The target was PurS, a subunit of phosphoribosylformylglycinamidine synthase from Cyanobacteriota.

Target sequence: MKFKAQVYVTLRPSVLDPAGTAVQSAMKQMDYHVESVRIGKYVEVVLEAENEDQAKEQLDQVCDRLLANPVIENYCFELTNLALVEAI

Starting nanobody, numbered sequentially along the chain: EVQLVESGGGQVETGGSLRLSCQASGSTFYSYPMAWFRQRPGKEREFVATIRQYGSRITYGSSVKGRFTISRDNAKSTVYLQMNSLKPEDTAVYYCYAEWGFYESWGQGTQVTVSS

Backbone model:
Amino acid sequence: MKFKAQVYVTLRPSVLDPAGTAVQSAMKQMDYHVESVRIGKYVEVVLEAENEDQAKEQLDQVCDRLLANPVIENYCFELTNLALVEAI
Amino acid sequence: EVQLVESGGGQVETGGSLRLSCQASGSTFYSYPMAWFRQRPGKEREFVATIRQYGSRITYGSSVKGRFTISRDNAKSTVYLQMNSLKPEDTAVYYCYAEWGFYESWGQGTQVTVSS
Repeated sequence: MKFKAQVYVTLRPSVLDPAGTAVQSAMKQMDYHVESVRIGKYVEVVLEAENEDQAKEQLDQVCDRLLANPVIENYCFELTNLALVEAI
Repeated sequence: EVQLVESGGGQVETGGSLRLSCQASGSTFYSYPMAWFRQRPGKEREFVATIRQYGSRITYGSSVKGRFTISRDNAKSTVYLQMNSLKPEDTAVYYCYAEWGFYESWGQGTQVTVSS
């Protein structure tokens, strides 16, 4: 089966985010009332697996080993079964 | 925000076993990485164990490796700590911990007392 994964990778709360700080400063200069800005990564993955549970296990391993640095980042993902989303 | 509630603490003899539970609630996101920490009398809070969302990585503190087992049931939003071969040195308040994005959350703690 084919699955689409939407992966979100964010810095852990204790990790400095200079890009987020720069955006926060820019937003404050534009008169937005913002407390904090954190910038992460969005990764789309299309993969094949026998079932959803197997897809989750594979994605958890790929996120832990490749897509996120486990020392400084957290991740989560959403799965969509592409067999249920057909083109006309 | 996620809210964490620990349970299963109590008094047990040296060599005994105890199972702690941590129930997570209020989260609308997929499973968080979860951890256990402990604070022994007169000591700083120390790392005990951590588990990834679907179990891809499990790590233990050196003092508990081989004796403690962390696990999770994502359907119940619950993390467990199975503690075997307990020693008096394991006497502590045990805390559940989670973090995601901007947020981190600690439980209130559960007391474990190991008598000789």

No affinity experiments back this account: its structures and outcomes alike are predictions.

## Round 1: Y54W/E99G/Y103N

The nanobody's Y54 lay in CDR2, and its E99 and Y103 in CDR3. None had a known partner, because the starting design could not be placed reliably on the target. With Y54W/E99G/Y103N, predicted binding was weaker. The placement stayed uncertain, so no contact explained the loss, and the starting design remained the incumbent.

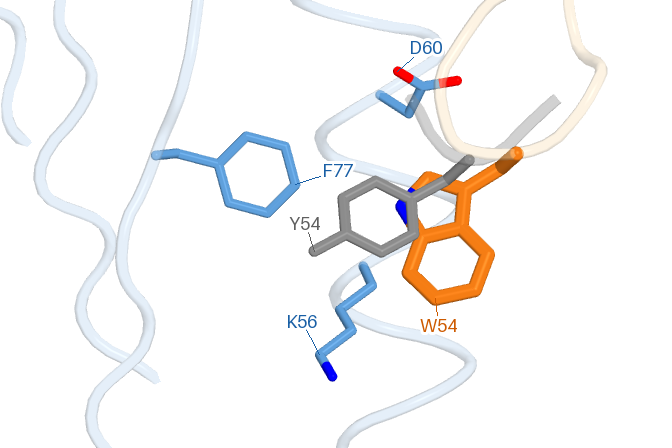
Y54W near target K56, D60 and F77, with the old side chain gray, the new one orange and the target's residues blue. Throughout, dashed lines are the polar contacts of just the one model drawn; the description keeps to bonds found in a majority of the models.

## Round 2: Y30S/Y54T/Y103W

Y30S/Y54T/Y103W exchanged a tyrosine in each of the binder's CDRs, all without established contacts. Predicted binding was essentially unchanged, and the swaps were dropped. Neither the small hydroxyl side chains nor the larger ring came with a dependable pose.

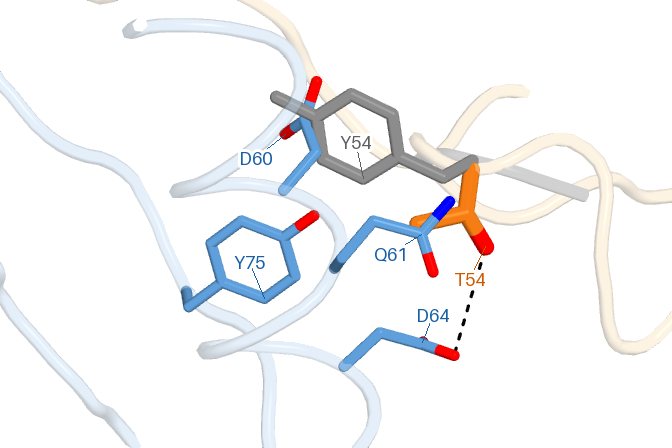
Y54T with target D60, Q61, D64 and Y75, the old binder overlaid on the new pose.

## Round 3: R52W/Y54R/R57D

R52W/Y54R/R57D rearranged the charges of CDR2, whose position against the target was still unknown. The variant ranked lower than the incumbent. The loop had lost its net positive charge, but without a trustworthy model of the complex, neither that shift nor any single swap could be blamed.

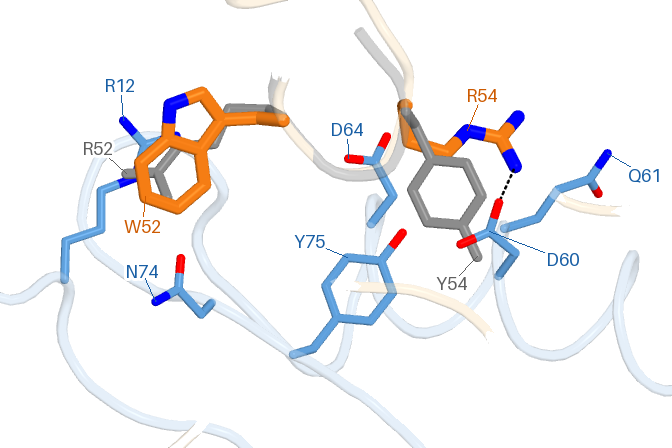
Y54R and R52W with target R12, D60, D64 and Y75, the old binder superimposed on the new pose.

## Round 4: R57H/E99G/Y103S

R57H/E99G/Y103S replaced an arginine in CDR2 and shortened two CDR3 side chains, none with an assigned partner. The combination was predicted to be deleterious. Its docking was unresolved too. It shared E99G with round 1, though both times other swaps came along.

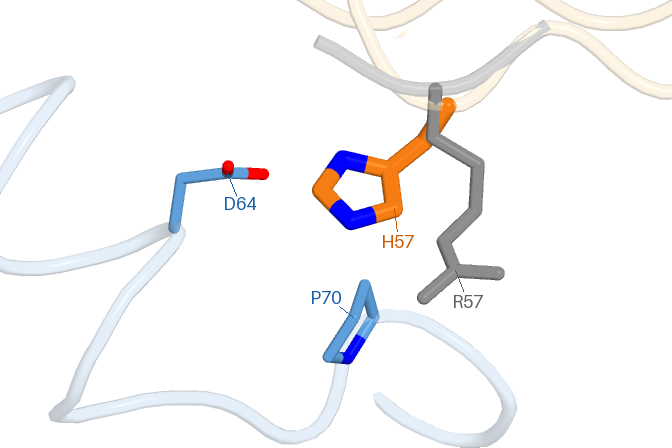
R57H beside target D64 and P70, with the old binder aligned to the new pose.

## Round 5: Y103F

Y103F removed only the hydroxyl from a CDR3 tyrosine whose surroundings were undefined. The swap was predicted to be neutral and was not kept. The pose remained in doubt, and the hydroxyl appeared to matter little in this background.

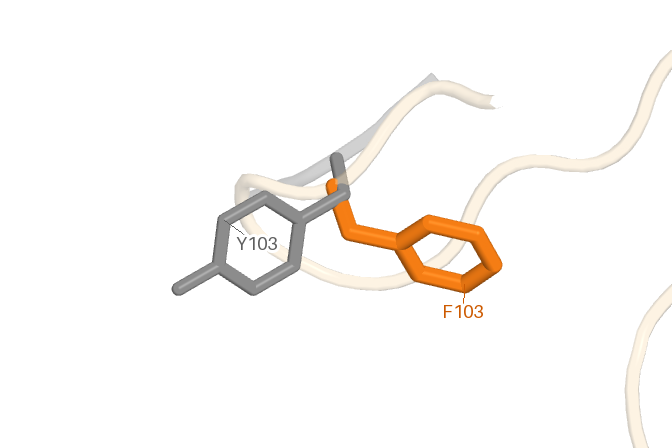
Y103F, with no target residue near enough to be drawn.

## Round 6: F102M

F102M put a flexible hydrophobic chain in place of a CDR3 ring that had no reliable contact. The variant ranked about level with the incumbent, which stayed. M102 was modelled against R38 in a target loop. Methionine can lie along the hydrocarbon part of an arginine, but here the contact brought no evident advantage.

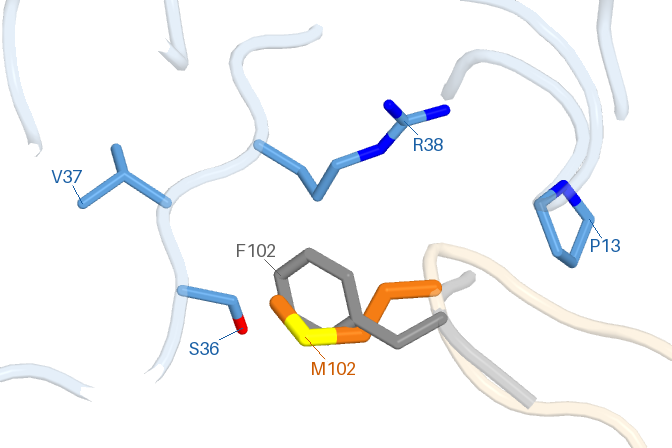
F102M with target P13, S36, V37 and R38.

## Round 7: Y30G/E99L/F102D

Y30G/E99L/F102D stripped rings from CDR1 and CDR3 and moved an acidic group along CDR3. What the original residues touched was unknown. The design underperformed in silico. No credible binding mode emerged to show whether the missing rings or the displaced charge mattered more.

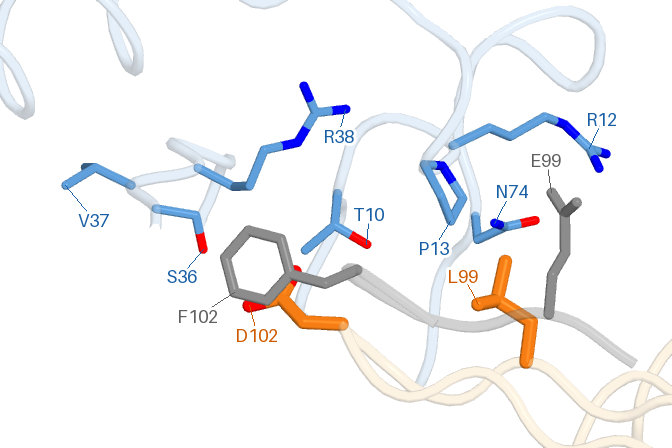
E99L and F102D with target residues including R12, P13, R38 and N74.

## Round 8: R52V/G55S/E99K

R52V/G55S/E99K removed a charge from CDR2, gave that loop's glycine a side chain and reversed a charge in CDR3. These positions also lacked defined partners. Predicted binding was reduced. The complex was again too uncertain to suggest a structural cause.

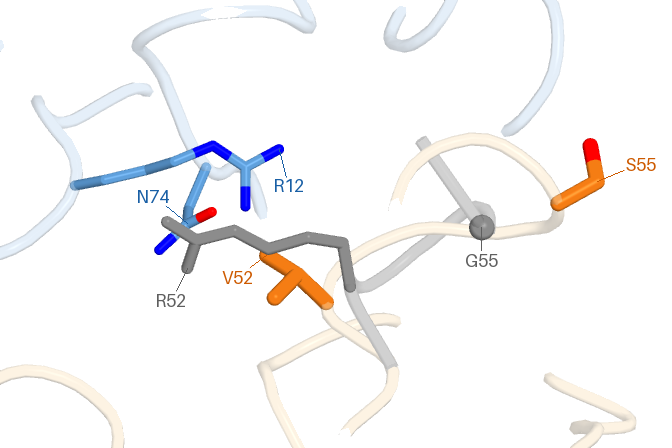
R52V and G55S with target R12 and N74, the old binder overlaid on the new pose.

## Round 9: R52W/R57N/W100V

R52W/R57N/W100V replaced both CDR2 arginines and shrank a CDR3 tryptophan, none of them yet located on the target. The result ranked below the incumbent. As in round 3, losing both arginines accompanied a decline, but the unsettled pose and the other changes left the reason open.

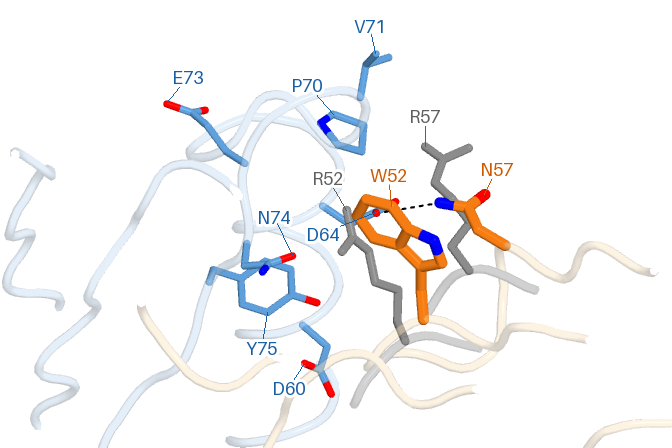
R52W and R57N with target residues including D60, D64, P70 and Y75.

## Round 10: Q53M/R57N/E99Y

Q53M/R57N/E99Y altered two CDR2 residues and the CDR3 glutamate, whose contacts could not be assigned. Predicted binding was weaker, with no convincing placement. Every variant lacking the binder's E99 had now fallen behind, which hinted at a role for this acid without isolating it.

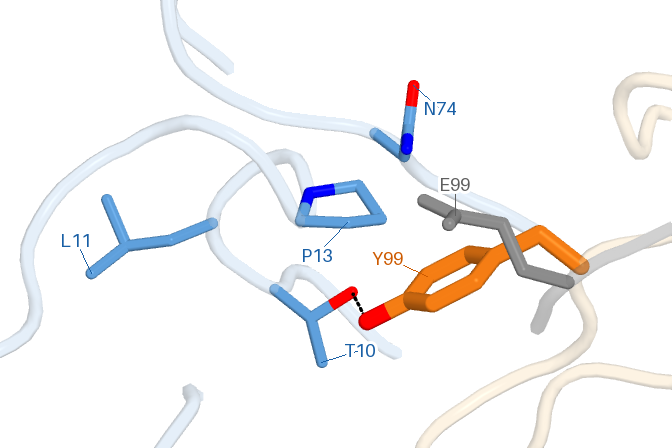
E99Y with target T10, L11, P13 and N74, the old binder superimposed on the new pose.

## Round 11: P33E

P33E exchanged a CDR1 proline, with no established partner, for glutamate. Predicted binding was improved, and the variant became the incumbent.

The complex could now be modelled well enough to read, and the binder's E33 formed a salt bridge with R12 in a target loop. A carboxylate complements arginine in both charge and hydrogen bonding, whereas proline's side chain offers neither. This pairing probably helped fix the nanobody's orientation, although removing the proline may also have relaxed the backbone.

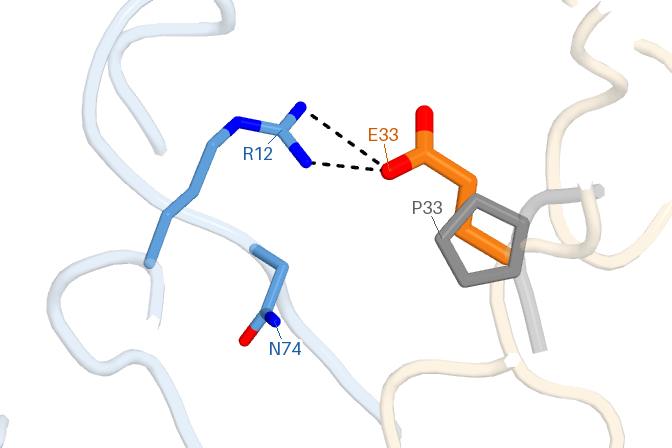
P33E with target R12 and N74.

## Round 12: S31R/Q53L/W100Y

S31R/Q53L/W100Y changed a residue in each CDR. The binder's S31 and W100 had made no lasting contact, while its Q53 rested against target Y75 and hydrogen-bonded to that residue's backbone. The new design outperformed the incumbent in silico, and all three swaps were carried forward.

The new side chains converged on C76 in a target strand. R31 lay against it and formed a salt bridge with nearby E78. L53 gave up the backbone hydrogen bond but covered both Y75 and C76, and Y100 also reached the cysteine. The backbone of binder G101 gained a hydrogen bond to target N74. Burying a fairly nonpolar patch with a charge pair at its edge was a plausible source of the gain, though no one swap could claim it.

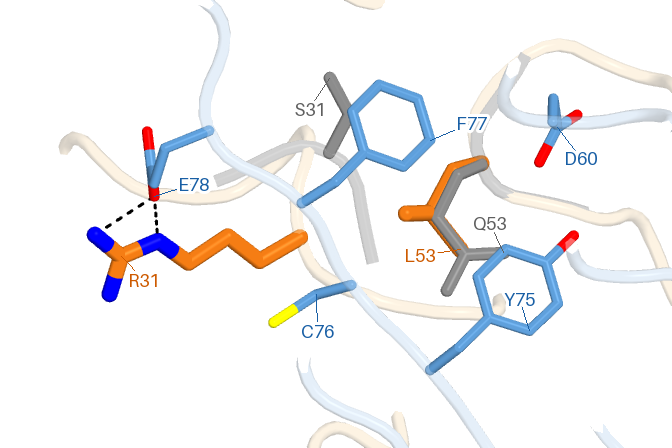
Q53L and S31R with target D60, Y75, C76, F77 and E78.

## Round 13: E33N

E33N put a shorter, neutral amide in place of the CDR1 glutamate that paired with target R12. Predicted binding was much weaker, so E33 stayed.

The salt bridge was gone, and N33 only grazed target N74. Elsewhere, binder S56 gained a hydrogen bond to target Y75, and binder R52 no longer sat close to the like-charged R12, but these changes did not compensate. Since asparagine also lacked proline's ring, the benefit in round 11 most likely came from glutamate's charge and reach.

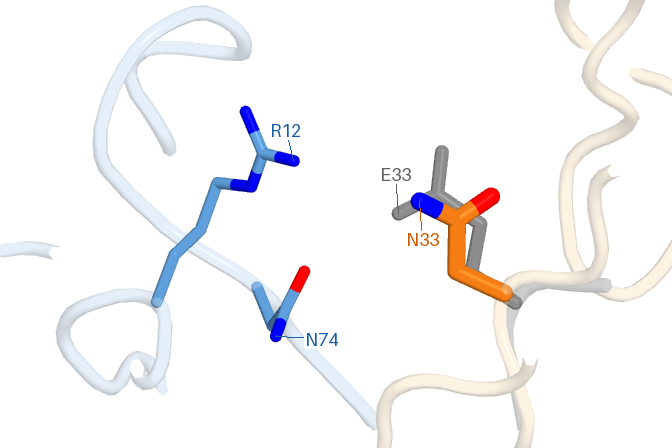
E33N with target R12 and N74.

## Round 14: R31Y

R31Y replaced the CDR1 arginine that leaned on target C76 and paired with E78. The swap was predicted to be neutral, and the incumbent kept its arginine.

Y31 lay against both target residues and hydrogen-bonded to E78, while the binder's neighbouring Y30 lost its own hydrogen bond to that acid. A positive charge therefore seemed dispensable here. What arginine and tyrosine shared was enough bulk to cover C76 and a hydrogen-bond donor for E78.

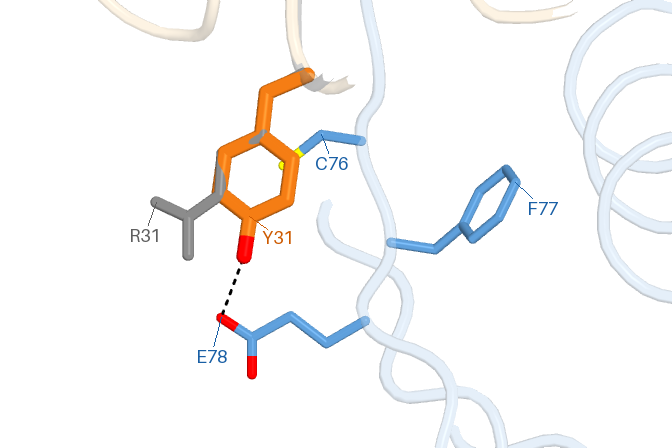
R31Y with target C76, F77 and E78.

## Round 15: Y100R

Y100R introduced arginine at the CDR3 position where tyrosine rested on target C76. Predicted binding was about the same, and Y100 was retained.

R100 preserved the contact with C76, and binder R57 came to lie against target P70. Arginine's long stem and flat head can stand in for a ring's surface, which may explain the tolerance. The added charge gave no apparent benefit.

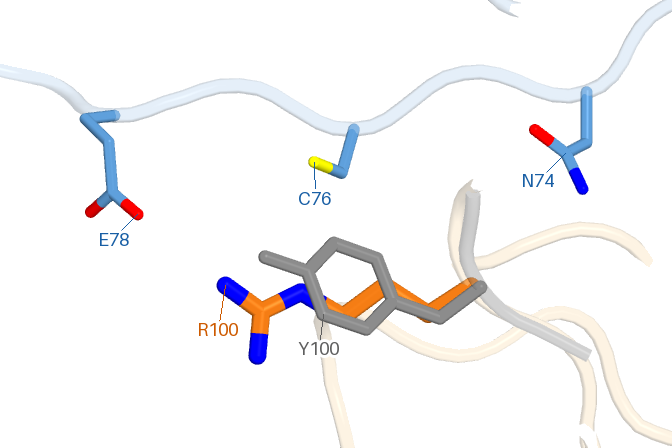
Y100R with target N74, C76 and E78.

## Round 16: Y54W

Y54W enlarged a CDR2 ring that nestled against K56 and D60 of a target helix and F77 of the strand. The backbone at this position also hydrogen-bonded to D60. The variant ranked lower and was set aside.

W54 kept the same partners and the backbone bond, so the contacts did not explain the decline. The bulkier indole may have fitted less comfortably between helix and strand, or the tyrosine hydroxyl may have suited the charged surroundings better.

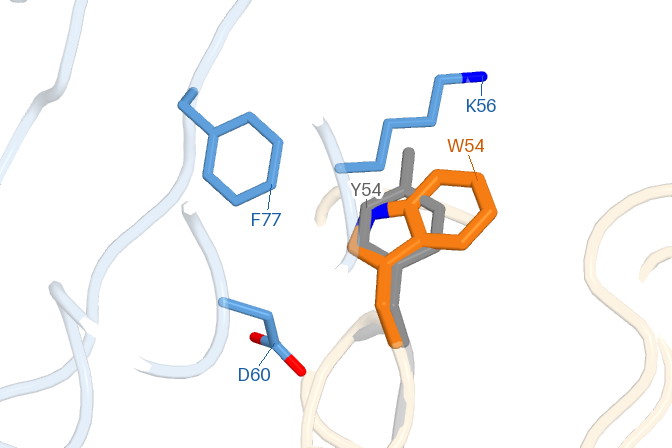
Y54W with target K56, D60 and F77.

## Round 17: R31K/G55H/E104I

R31K/G55H/E104I involved all three CDRs. The binder's R31 had contacted target C76 and E78, its G55 had made a backbone hydrogen bond to D60, and its E104 had rested on P13. The set was predicted to be strongly deleterious, leaving the incumbent in place.

K31 retained both the C76 contact and the salt bridge, and I104 still lay on P13. The visible damage was in CDR2: H55 lost the bond to D60 and scarcely reached it, while binder S56 lost a hydrogen bond to that residue's backbone. Glycine permits tight turns that other residues resist, so G55H was the likeliest cause, although it was not tested alone.

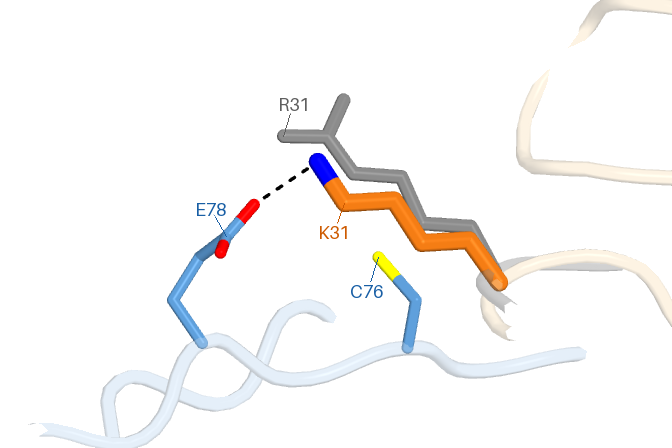
R31K with target C76 and E78.

## Round 18: R52T

R52T shortened a CDR2 arginine that formed a salt bridge with target D64 and lay against Y75, but also sat near the positively charged R12. Predicted binding was stronger, and the swap was adopted.

T52 hydrogen-bonded to target D60. Its neighbour L53 gained a backbone hydrogen bond to the same aspartate and a contact with target F77. The small hydroxyl side chain may have let CDR2 settle around D60, outweighing the lost salt bridge. Relief of repulsion was at most a partial explanation, because binder R57 now approached R12 instead.

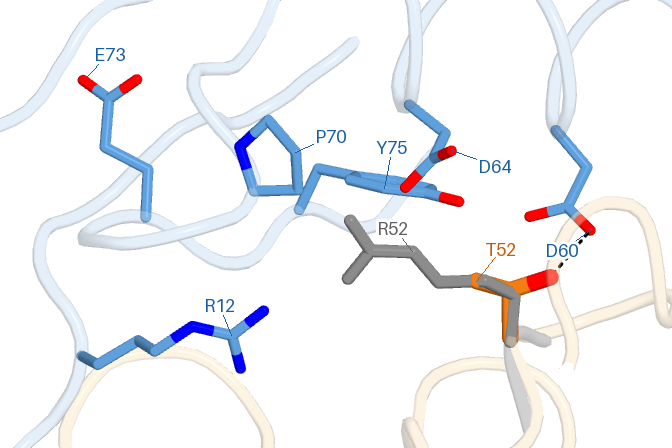
R52T with target R12, D60, D64, P70, E73 and Y75.

## What the predictions favored

The best design overall carried S31R/P33E/R52T/Q53L/W100Y. It ranked far higher than the starting nanobody, with an interface modelled at moderate confidence.

Its sequence: EVQLVESGGGQVETGGSLRLSCQASGSTFYRYEMAWFRQRPGKEREFVATITLYGSRITYGSSVKGRFTISRDNAKSTVYLQMNSLKPEDTAVYYCYAEYGFYESWGQGTQVTVSS

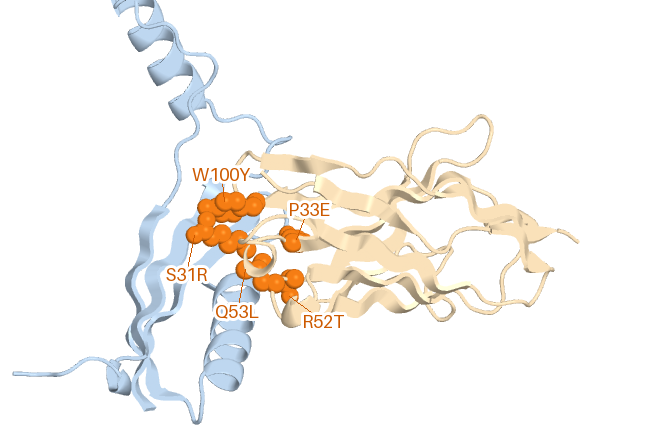
The whole final complex, with the target pale blue, the binder pale orange and the side chains that differ from the start as orange spheres.

The clearest predicted preference was for glutamate at binder position 33, facing target R12. Binder E99 also paired with R12 and hydrogen-bonded to N74, consistent with the poor showing of variants that lacked it. Binder F102 and E104 added contacts with the target loops at R38 and P13, respectively.

On the target helix, the predictions favored a compact CDR2 supplying hydrogen bonds to D60, through threonine at 52, serine at 56 and the backbone from 53 to 56. Tyrosine suited position 54, glycine appeared important at 55, and R57 provided a salt bridge to target D64.

Along the target strand from Y75 to E78, they favored leucine at binder position 53 and long or aromatic side chains at 31 and 100, with hydrogen-bond donors at 30 and 31 facing E78. Arginine and tyrosine served about equally at both 31 and 100.

The computed results argued against asparagine at binder position 33, tryptophan at 54 and retaining arginine at 52. More tentatively, since these changes were only tried in combination, they discouraged a bulky residue at 55 and removal of E99 or R57.